The target was a DUF3617 family protein from Alphaproteobacteria, possibly a single domain of it.

Target sequence: MSLNTIASAVLAAIAITVPAKAATFLDGAYGSKEGCTYAKTGESSGADDFLLLNDEGVTTSVSACEFKGAAKKTANGFTIKAQCDAEGEKGPEDTATLTKSAKGYTVSFTDGTRLGPMPKCR

Starting minibinder sequence: MDRKFRRFLIIIQYNIPKIRRLIRELRGATGKGERDKIASEIYRIIKRLLKFLRKRLRRAKDDREKRTILELLNELYELYYEFVEIVKRR

Predicted complex (target, then binder):
């Protein structure tokens, strides 16, 4: 019985569990200072505005928008279907436009709502 | 638990510390305008979170999610009662 056999089985199990970001299209998380702190630590102070963008959606202090389906590449970023819940009310499915600039991503919705710009989280 | 619930937990985990900060500010506020502004914000946040959690509780399918929602509701009710006591003294 060698340690090499045990090590191989453990590595395979870890590889299956580590990639939590299925359907990735971003190169990491983007957000306000508070949102990026939450992404890193799992904790929030509530002192500053909250914005967090990742492959799963965009979250503010009052709304959670879930991305659905595949992102479409555009000249300046992506479009993706999104559905937002705010104040316990589920909104209709919309198209989110993600626009990359020097300041990070801005997320826009068809009603003119804009979130960001959100810098890349370190 | 599902991805949508996880994202709403983020909102709650942000807003509970914010409510606690606002309650501390309310205890120290001396002007009527400042007190009214802070009190309105506390009430608005608590009302929003209670509405979300009550709605989610009705749809919860597993016991772990139900227990999590009930614990959060209890915490929010405790904050609400603390807030009401401060307002009543004024």
């Amino acid at each position: 019985m060698s340690l090499n056999t045990i090590a191989s089985a453990v590595l395979a199990a870890i590889a299956i569990t580590v990639p939590a970001k299925a359907a990735t299209f971003l190169d990491g998380a983007y957000g306000s200072k508070e949102g990026c702190t939450y992404a890193k630590t799992g904790e929030s102070s509530g002192a500053d505005d909250f914005l967090l963008l990742n492959d799963e959606g965009v979250t503010t202090s009052v709304s959670a928008c879930e991305f659905k389906g595949a992102a479409k590449k555009t000249a300046n970023g992506f479009t993706i279907k999104a559905q937002c819940d705010a104040e316990g009310e589920k909104g209709p499915e919309d198209t989110a436009t993600l626009t990359k600039s020097a300041k990070g991503y801005t997320v826009s919705f068809t009603d003119g709502t804009r979130l960001g710009p959100m810098p890349k989280c370190r | 638990m599902d991805r949508k619930f996880r994202r709403f937990l983020i909102i709650i985990q942000y807003n509970i510390p914010k409510i606690r900060r606002l309650i501390r500010e309310l205890r120290g506020a001396t002007g009527k305008g400042e007190r009214d502004k802070i009190a309105s914000e506390i009430y608005r946040i608590i009302k929003r979170l209670l509405k979300f959690l009550r709605k989610r509780l009705r749809r919860a399918k597993d016991d772990r999610e139900k227990r999590t929602i009930l614990e959060l509701l209890n915490e929010l009710y405790e904050l609400y009662y603390e807030f009401v006591e401060i307002v009543k003294r004024r």

All structures and effects described here came from computation, and none was measured by experiment.

## Step 1: R3V

Arg3, at the start of the binder's first helix, lay against Glu56 in a target loop. R3V likely disfavored complex formation. The valine touched the target's Glu56 and Glu66, but the binder's Arg7 and Lys51 lost their salt bridges to the target's Glu56 and Glu89. Removing a positive charge beside acidic residues may have been the cost.

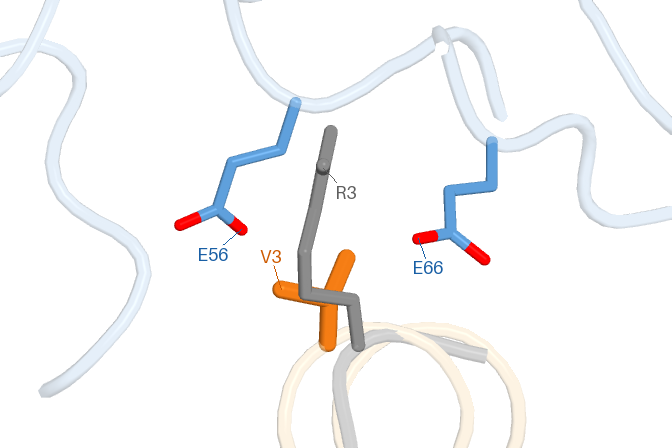
R3V near Glu56 and Glu66, with the old binder laid onto the new pose, the old side chain gray, the new one orange and target residues blue. Only one of the repeated predictions is pictured each time, with dashes for its possible hydrogen bonds; the text follows the consensus of the predictions, so the two can differ.

## Step 2: R3I

R3I replaced the same arginine beside the target's Glu56 with a larger branched hydrocarbon. The variant was probably far looser than the running best. It could not be placed reliably on the target, but like valine, isoleucine offered no charge to complement this acidic patch.

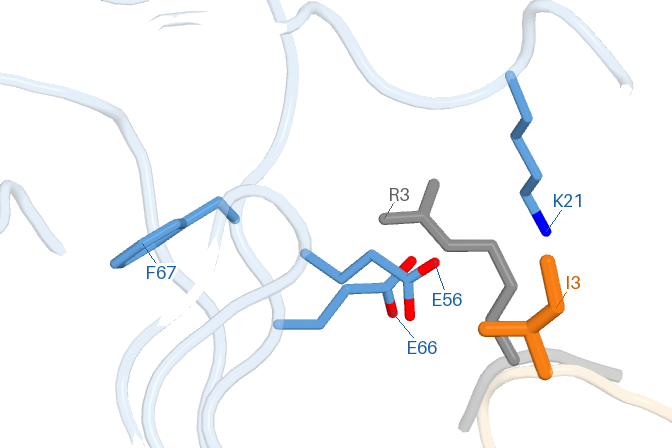
R3I with the target's Lys21, Glu56, Glu66 and Phe67.

## Step 3: Y14N

The binder's Tyr14, in the first helix, nestled among the target's Glu34, Ser44, Gly46, Phe50 and Ser61 and hydrogen-bonded to the backbone of Asp48. Y14N sharply lowered the predicted affinity. No dependable binding arrangement emerged. Asparagine can form hydrogen bonds, but presumably lacked the ring's reach and broad surface.

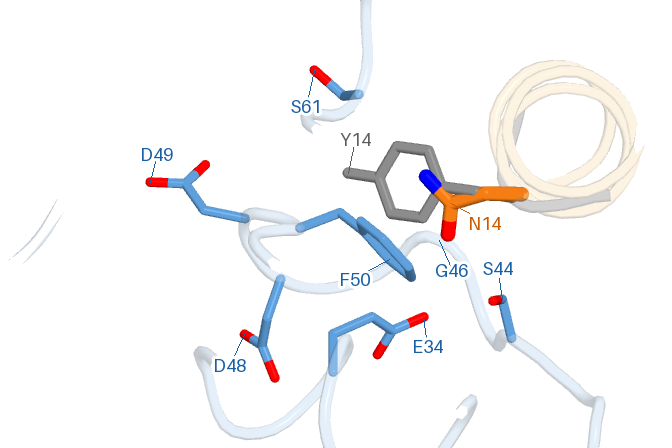
Y14N laid onto the earlier design's pose, near the target's Glu34, Asp48, Phe50 and Ser61.

## Step 4: K55L

Lys55, in the binder's second helix, rested on the target's Gly88 and hydrogen-bonded to its backbone. The computed verdict on K55L was neutral for binding. Leucine kept the contact without the hydrogen bond, while the binder's Phe52 gained contacts with the target's Ala86 and Glu87. Either that bond mattered little or the new packing offset its loss, and Lys55 was retained.

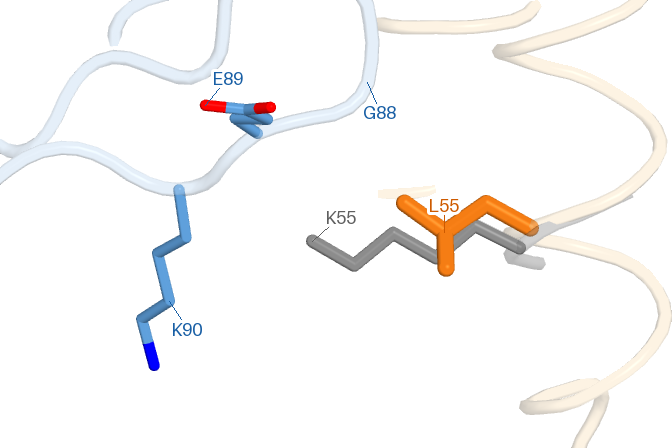
K55L beside the target's Gly88, Glu89 and Lys90.

## Step 5: Y14R

Y14R put a long, charged side chain in place of the binder's ring that met the target's Phe50 and the backbone of Asp48. It likely disfavored complex formation strongly. The model found no convincing complex. Despite the acidic residues nearby, length and positive charge apparently could not stand in for the shape of tyrosine.

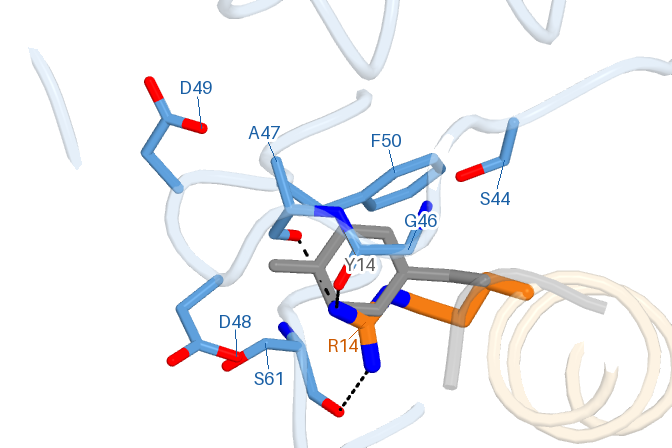
Y14R near the target's Ser44, Asp48, Asp49, Phe50 and Ser61.

## Step 6: I11V

Ile11, in the binder's first helix, covered the target's Thr59, Val62, Ser63 and Ala64. With I11V the binder was probably looser than the running best. Valine, a methylene smaller, reached only Val62 and Ser63. The binder's Arg7, Tyr14 and Lys51 also lost interactions, so the penalty may have reflected how this particular design settled around the smaller residue.

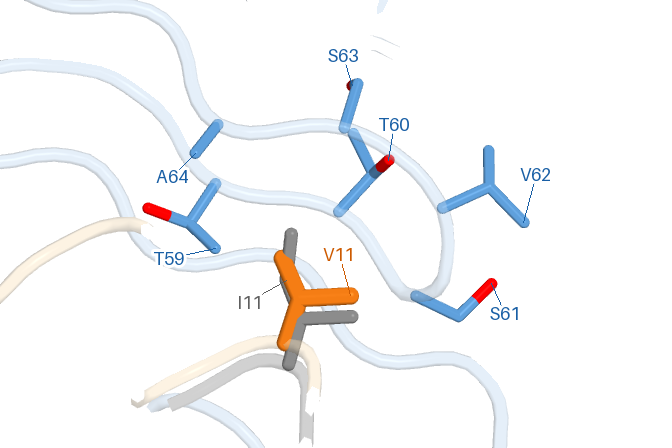
I11V against the target's Thr59 through Ala64.

## Step 7: I10F

The binder's Ile10, in the first helix, sat against the target's Tyr38, Phe50 and Thr59. I10F cut the expected affinity severely. The variant's position on the target was left uncertain. Although an aromatic residue might seem suited to aromatic neighbors, the site probably required the compact shape of isoleucine.

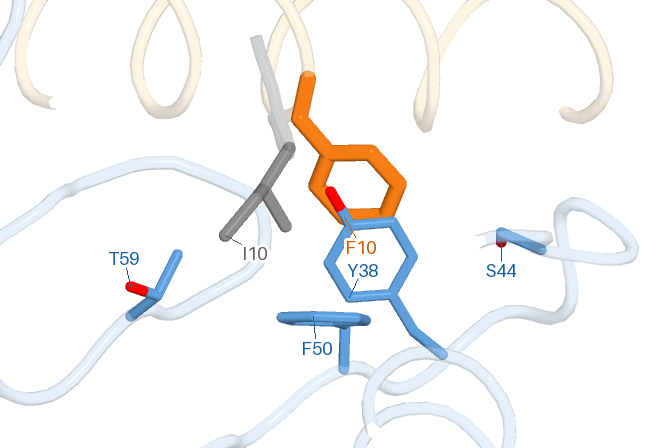
I10F with the target's Tyr38, Ser44, Phe50 and Thr59.

## Step 8: F8W

Phe8, in the binder's first helix, contacted Ala64 and Asp85 on the target's strands. F8W was predicted to destabilize binding. Tryptophan touched Asp85 and hydrogen-bonded to it, but no longer met Ala64. A polar bond that competes with water may have been poor payment for the lost nonpolar contact.

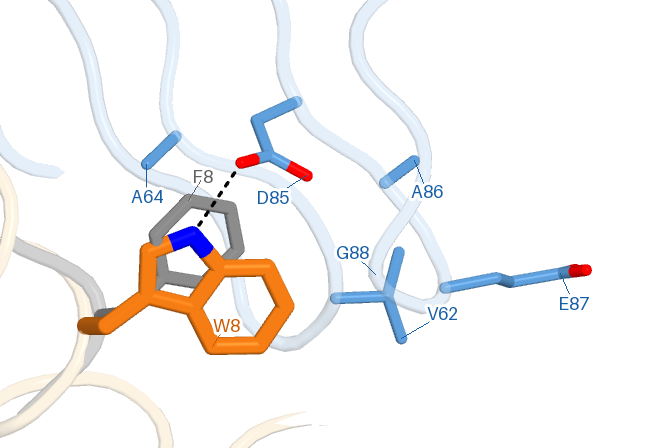
F8W near the target's Val62, Ala64 and Asp85.

## Step 9: R7S

The binder's Arg7 lay along the target's Glu56 and Gly57, forming a salt bridge with Glu56 and hydrogen bonds to Asn54, Thr59 and the Gly57 backbone. R7S likely disfavored complex formation. Serine only grazed Thr59 and Ala64, and was presumably too short, as well as uncharged, to maintain the network.

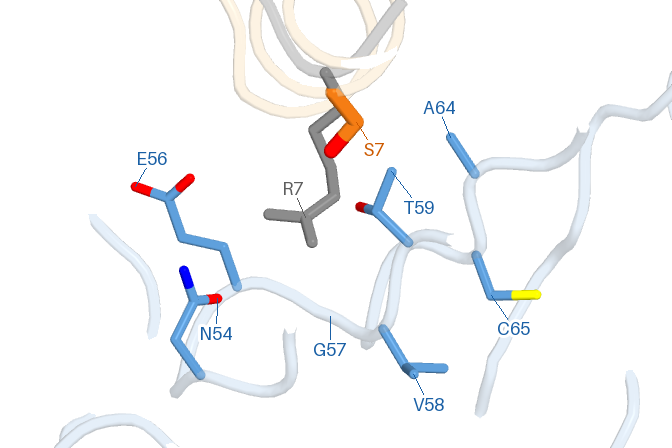
R7S with the target's Asn54, Glu56, Gly57, Thr59 and Ala64.

## Step 10: R6E

Arg6, in the binder's first helix, also formed a salt bridge with the target's Glu56. The charge reversal R6E probably left the complex much looser than the running best. No trustworthy pose was obtained. The simplest inference was that an attraction to Glu56 had become a repulsion.

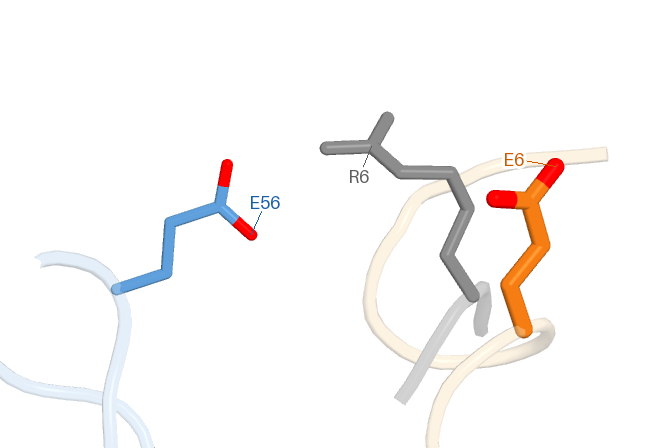
R6E beside the target's Glu56.

## Step 11: P17V

Pro17, within the binder's first helix, touched Ser45 in a target loop. P17V raised the predicted affinity, and the variant became the running best. Valine still touched Ser45. Elsewhere, the binder's Lys4 gained a hydrogen bond to the target's Gln83, its Phe52 reached Val62, and its Arg7 traded interactions with Gly57 and Thr59 for contact with Ala64. Proline lacks the amide hydrogen that a helix uses, so replacing it may have let the helix seat differently.

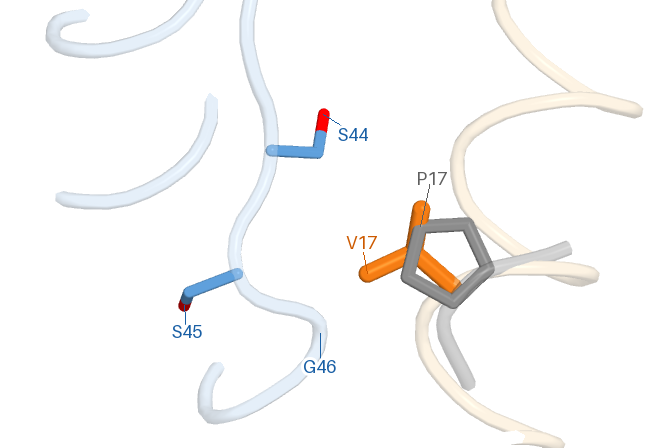
P17V beside the target's Ser44, Ser45 and Gly46.

## Step 12: Y14N

In the binder now carrying P17V, Tyr14 met the target's Glu34, Gly46, Phe50 and Ser61 and still bonded to the Asp48 backbone. Y14N was computed to be strongly destabilizing for binding. Again no credible arrangement was found, suggesting that Val17 had not lessened the dependence on the ring.

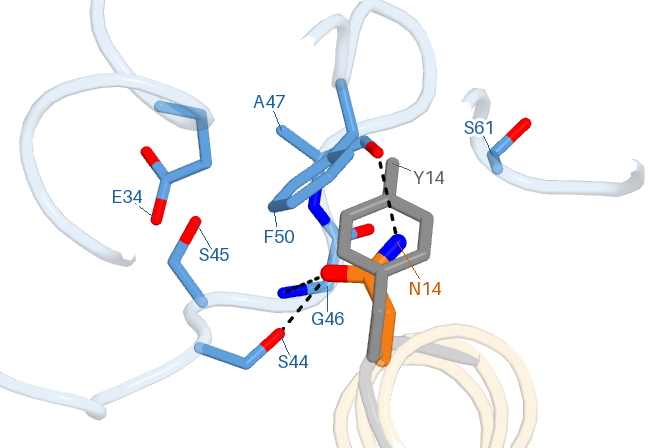
Y14N in the P17V design, near the target's Glu34, Gly46, Phe50 and Ser61.

## Step 13: V17L

V17L enlarged the binder's newly installed valine, which rested on the target's Ser45. It likely disfavored complex formation. Leucine touched Ser44 as well as Ser45, and the binder's Lys4 gained a salt bridge to the target's Glu66. These gains did not explain the result, though the small polar residues of this loop may have accommodated a compact neighbor more easily.

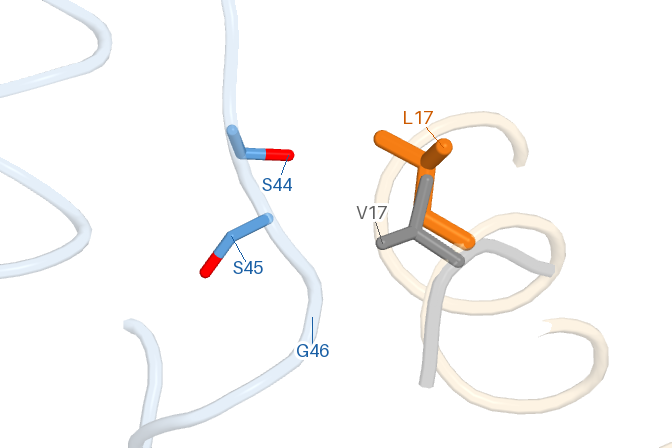
V17L beside the target's Ser44, Ser45 and Gly46.

## Step 14: R21K

Arg21, farther along the binder's first helix, leaned on the target's Ala47. R21K probably made the binder looser than the running best. Lysine merely brushed Ser45, Gly46 and Ala47. Since the charge was conserved, arginine's reach and flat guanidinium group were likely what suited this loop.

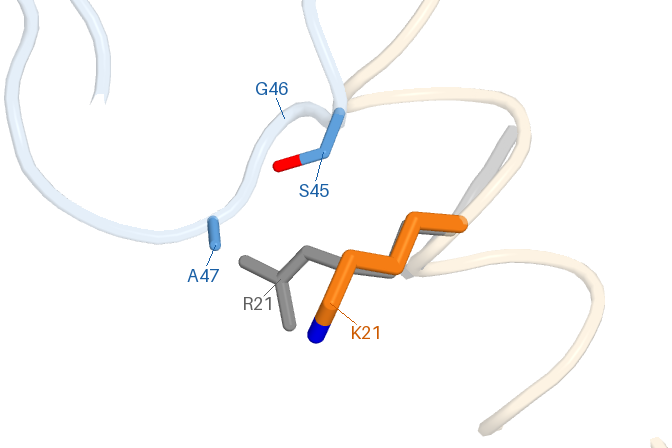
R21K near the target's Ser45, Gly46 and Ala47.

## Step 15: I10L

In the running best, the binder's Ile10 contacted the target's Tyr38 and Phe50. Changing it to its isomer, I10L, greatly lowered the predicted affinity. Leucine kept both contacts and added Thr59, while the binder's Arg3 gained a salt bridge to the target's Glu66. The contacts did not account for the drop, but together with I10F it suggested a site sensitive to side-chain shape.

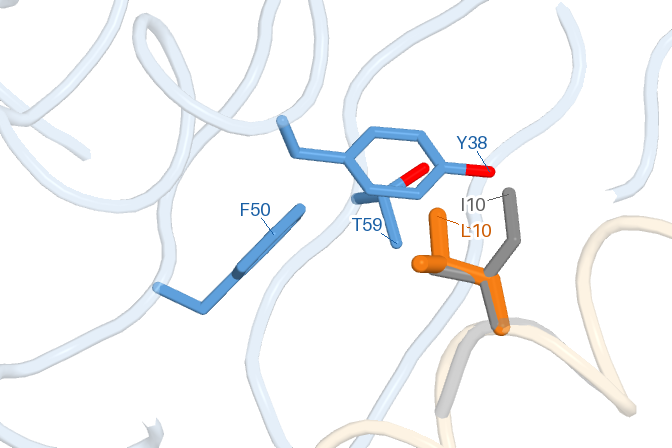
I10L near the target's Tyr38, Phe50 and Thr59, with the old binder laid onto the new pose.

## Step 16: I11V

With Val17 in place, the binder's Ile11 still covered the target's Thr59, Val62, Ser63 and Ala64. I11V was predicted to stabilize binding, and P17V+I11V became the running best. Valine touched only Val62, while the binder's Arg7 recovered its hydrogen bond to the target's Thr59. The same substitution had fared worse with Pro17, so the preferred size here apparently depended on position 17, perhaps through the seating of the helix.

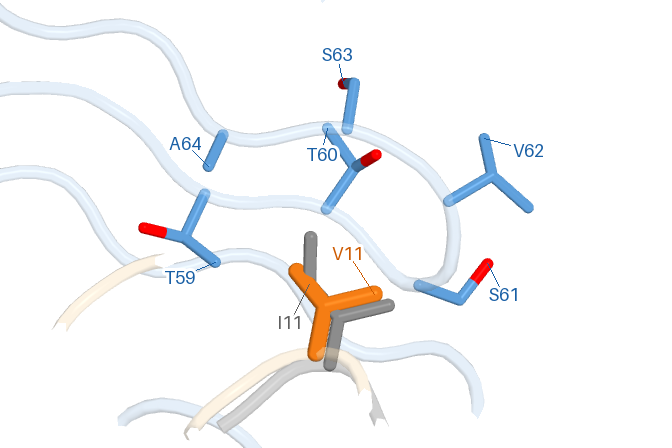
I11V in the P17V design, against the target's Thr59 through Ala64.

## Step 17: Y14N

In the P17V+I11V binder, Tyr14 lay among the target's Glu34, Ser44, Gly46, Phe50 and Ser61, bonded to the Asp48 backbone. Y14N likely disfavored complex formation by a wide margin. Asparagine touched Ser44, Gly46 and Phe50 and hydrogen-bonded to the backbones of Gly46 and Ala47, but missed Glu34, Ser61 and the Asp48 backbone. The new bonds seemingly could not replace a ring that spanned the site.

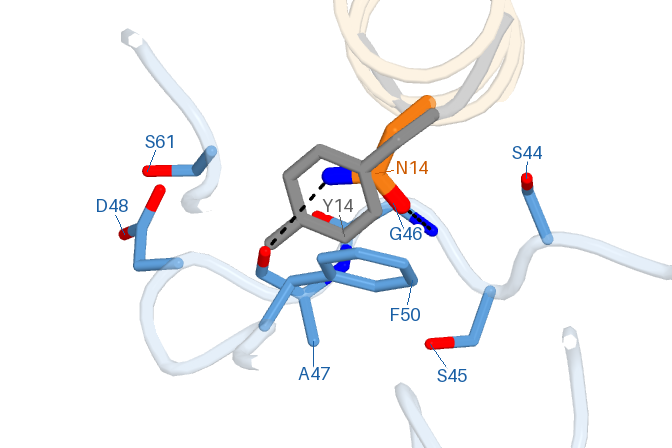
Y14N in the P17V+I11V design, near the target's Gly46, Ala47, Asp48 and Phe50.

## Step 18: K4A

Lys4, early in the binder's first helix, hydrogen-bonded to the target's Gln83 and lay against Asp85 in a salt bridge, but also sat near the like-charged Lys68. With K4A the binder was probably tighter than the running best, and the substitution was kept. Alanine only skimmed the target's Glu66, while Arg56 in the binder's second helix formed a salt bridge with Asp85. The change may have relieved repulsion while handing Asp85 to another partner.

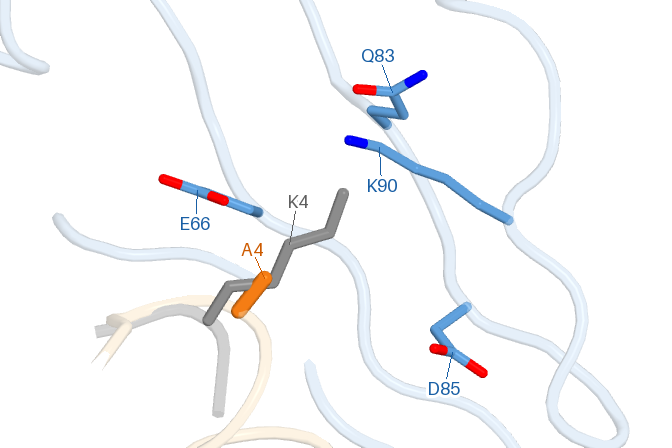
K4A near the target's Glu66, Gln83, Asp85 and Lys90.

## The resulting design

The best design overall carried K4A+I11V+P17V. It was predicted to bind far better than the starting minibinder, and its interface was modelled with confidence.

Final sequence: MDRAFRRFLIVIQYNIVKIRRLIRELRGATGKGERDKIASEIYRIIKRLLKFLRKRLRRAKDDREKRTILELLNELYELYYEFVEIVKRR

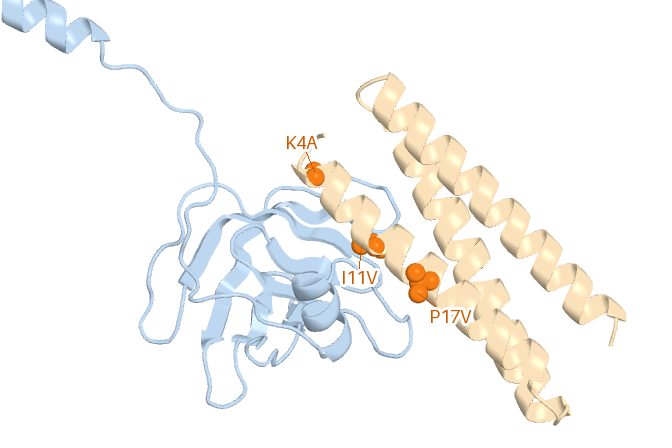
The final complex, with the target pale blue, the binder pale orange and the side chains that differ from the start as orange spheres.

## What the target wanted from a binder

The predictions favored a first helix anchored by Tyr14, reaching the target's Phe50 and Asp48 backbone, and by Ile10, against Tyr38 and Phe50. Asparagine or arginine at 14 and phenylalanine or leucine at 10 all carried large predicted penalties. Along the target's loop from Ser45 to Ala47, the models preferred valine at binder position 17 to proline or leucine, and arginine at 21 to lysine. Valine at 11, against the target's Val62, was favored only once Val17 was present.

Charge was favored where it had a suitable partner. In the starting design, the binder's arginines at 3, 6 and 7, near the target's Glu56, each outperformed the replacements tried, as did Phe8 against tryptophan. At binder position 4, near a target lysine, alanine was preferred to lysine. In the final model, the second helix offered Lys55 to the target's Glu89 and Arg56 and Arg59 to Asp85, although position 55 had earlier tolerated leucine and the other two were never varied.

The predictions thus argued against uncharged or acidic replacements facing Glu56, against reshaping the anchors at 10 and 14, and against judging a substitution by its added contacts or by its effect in a different background.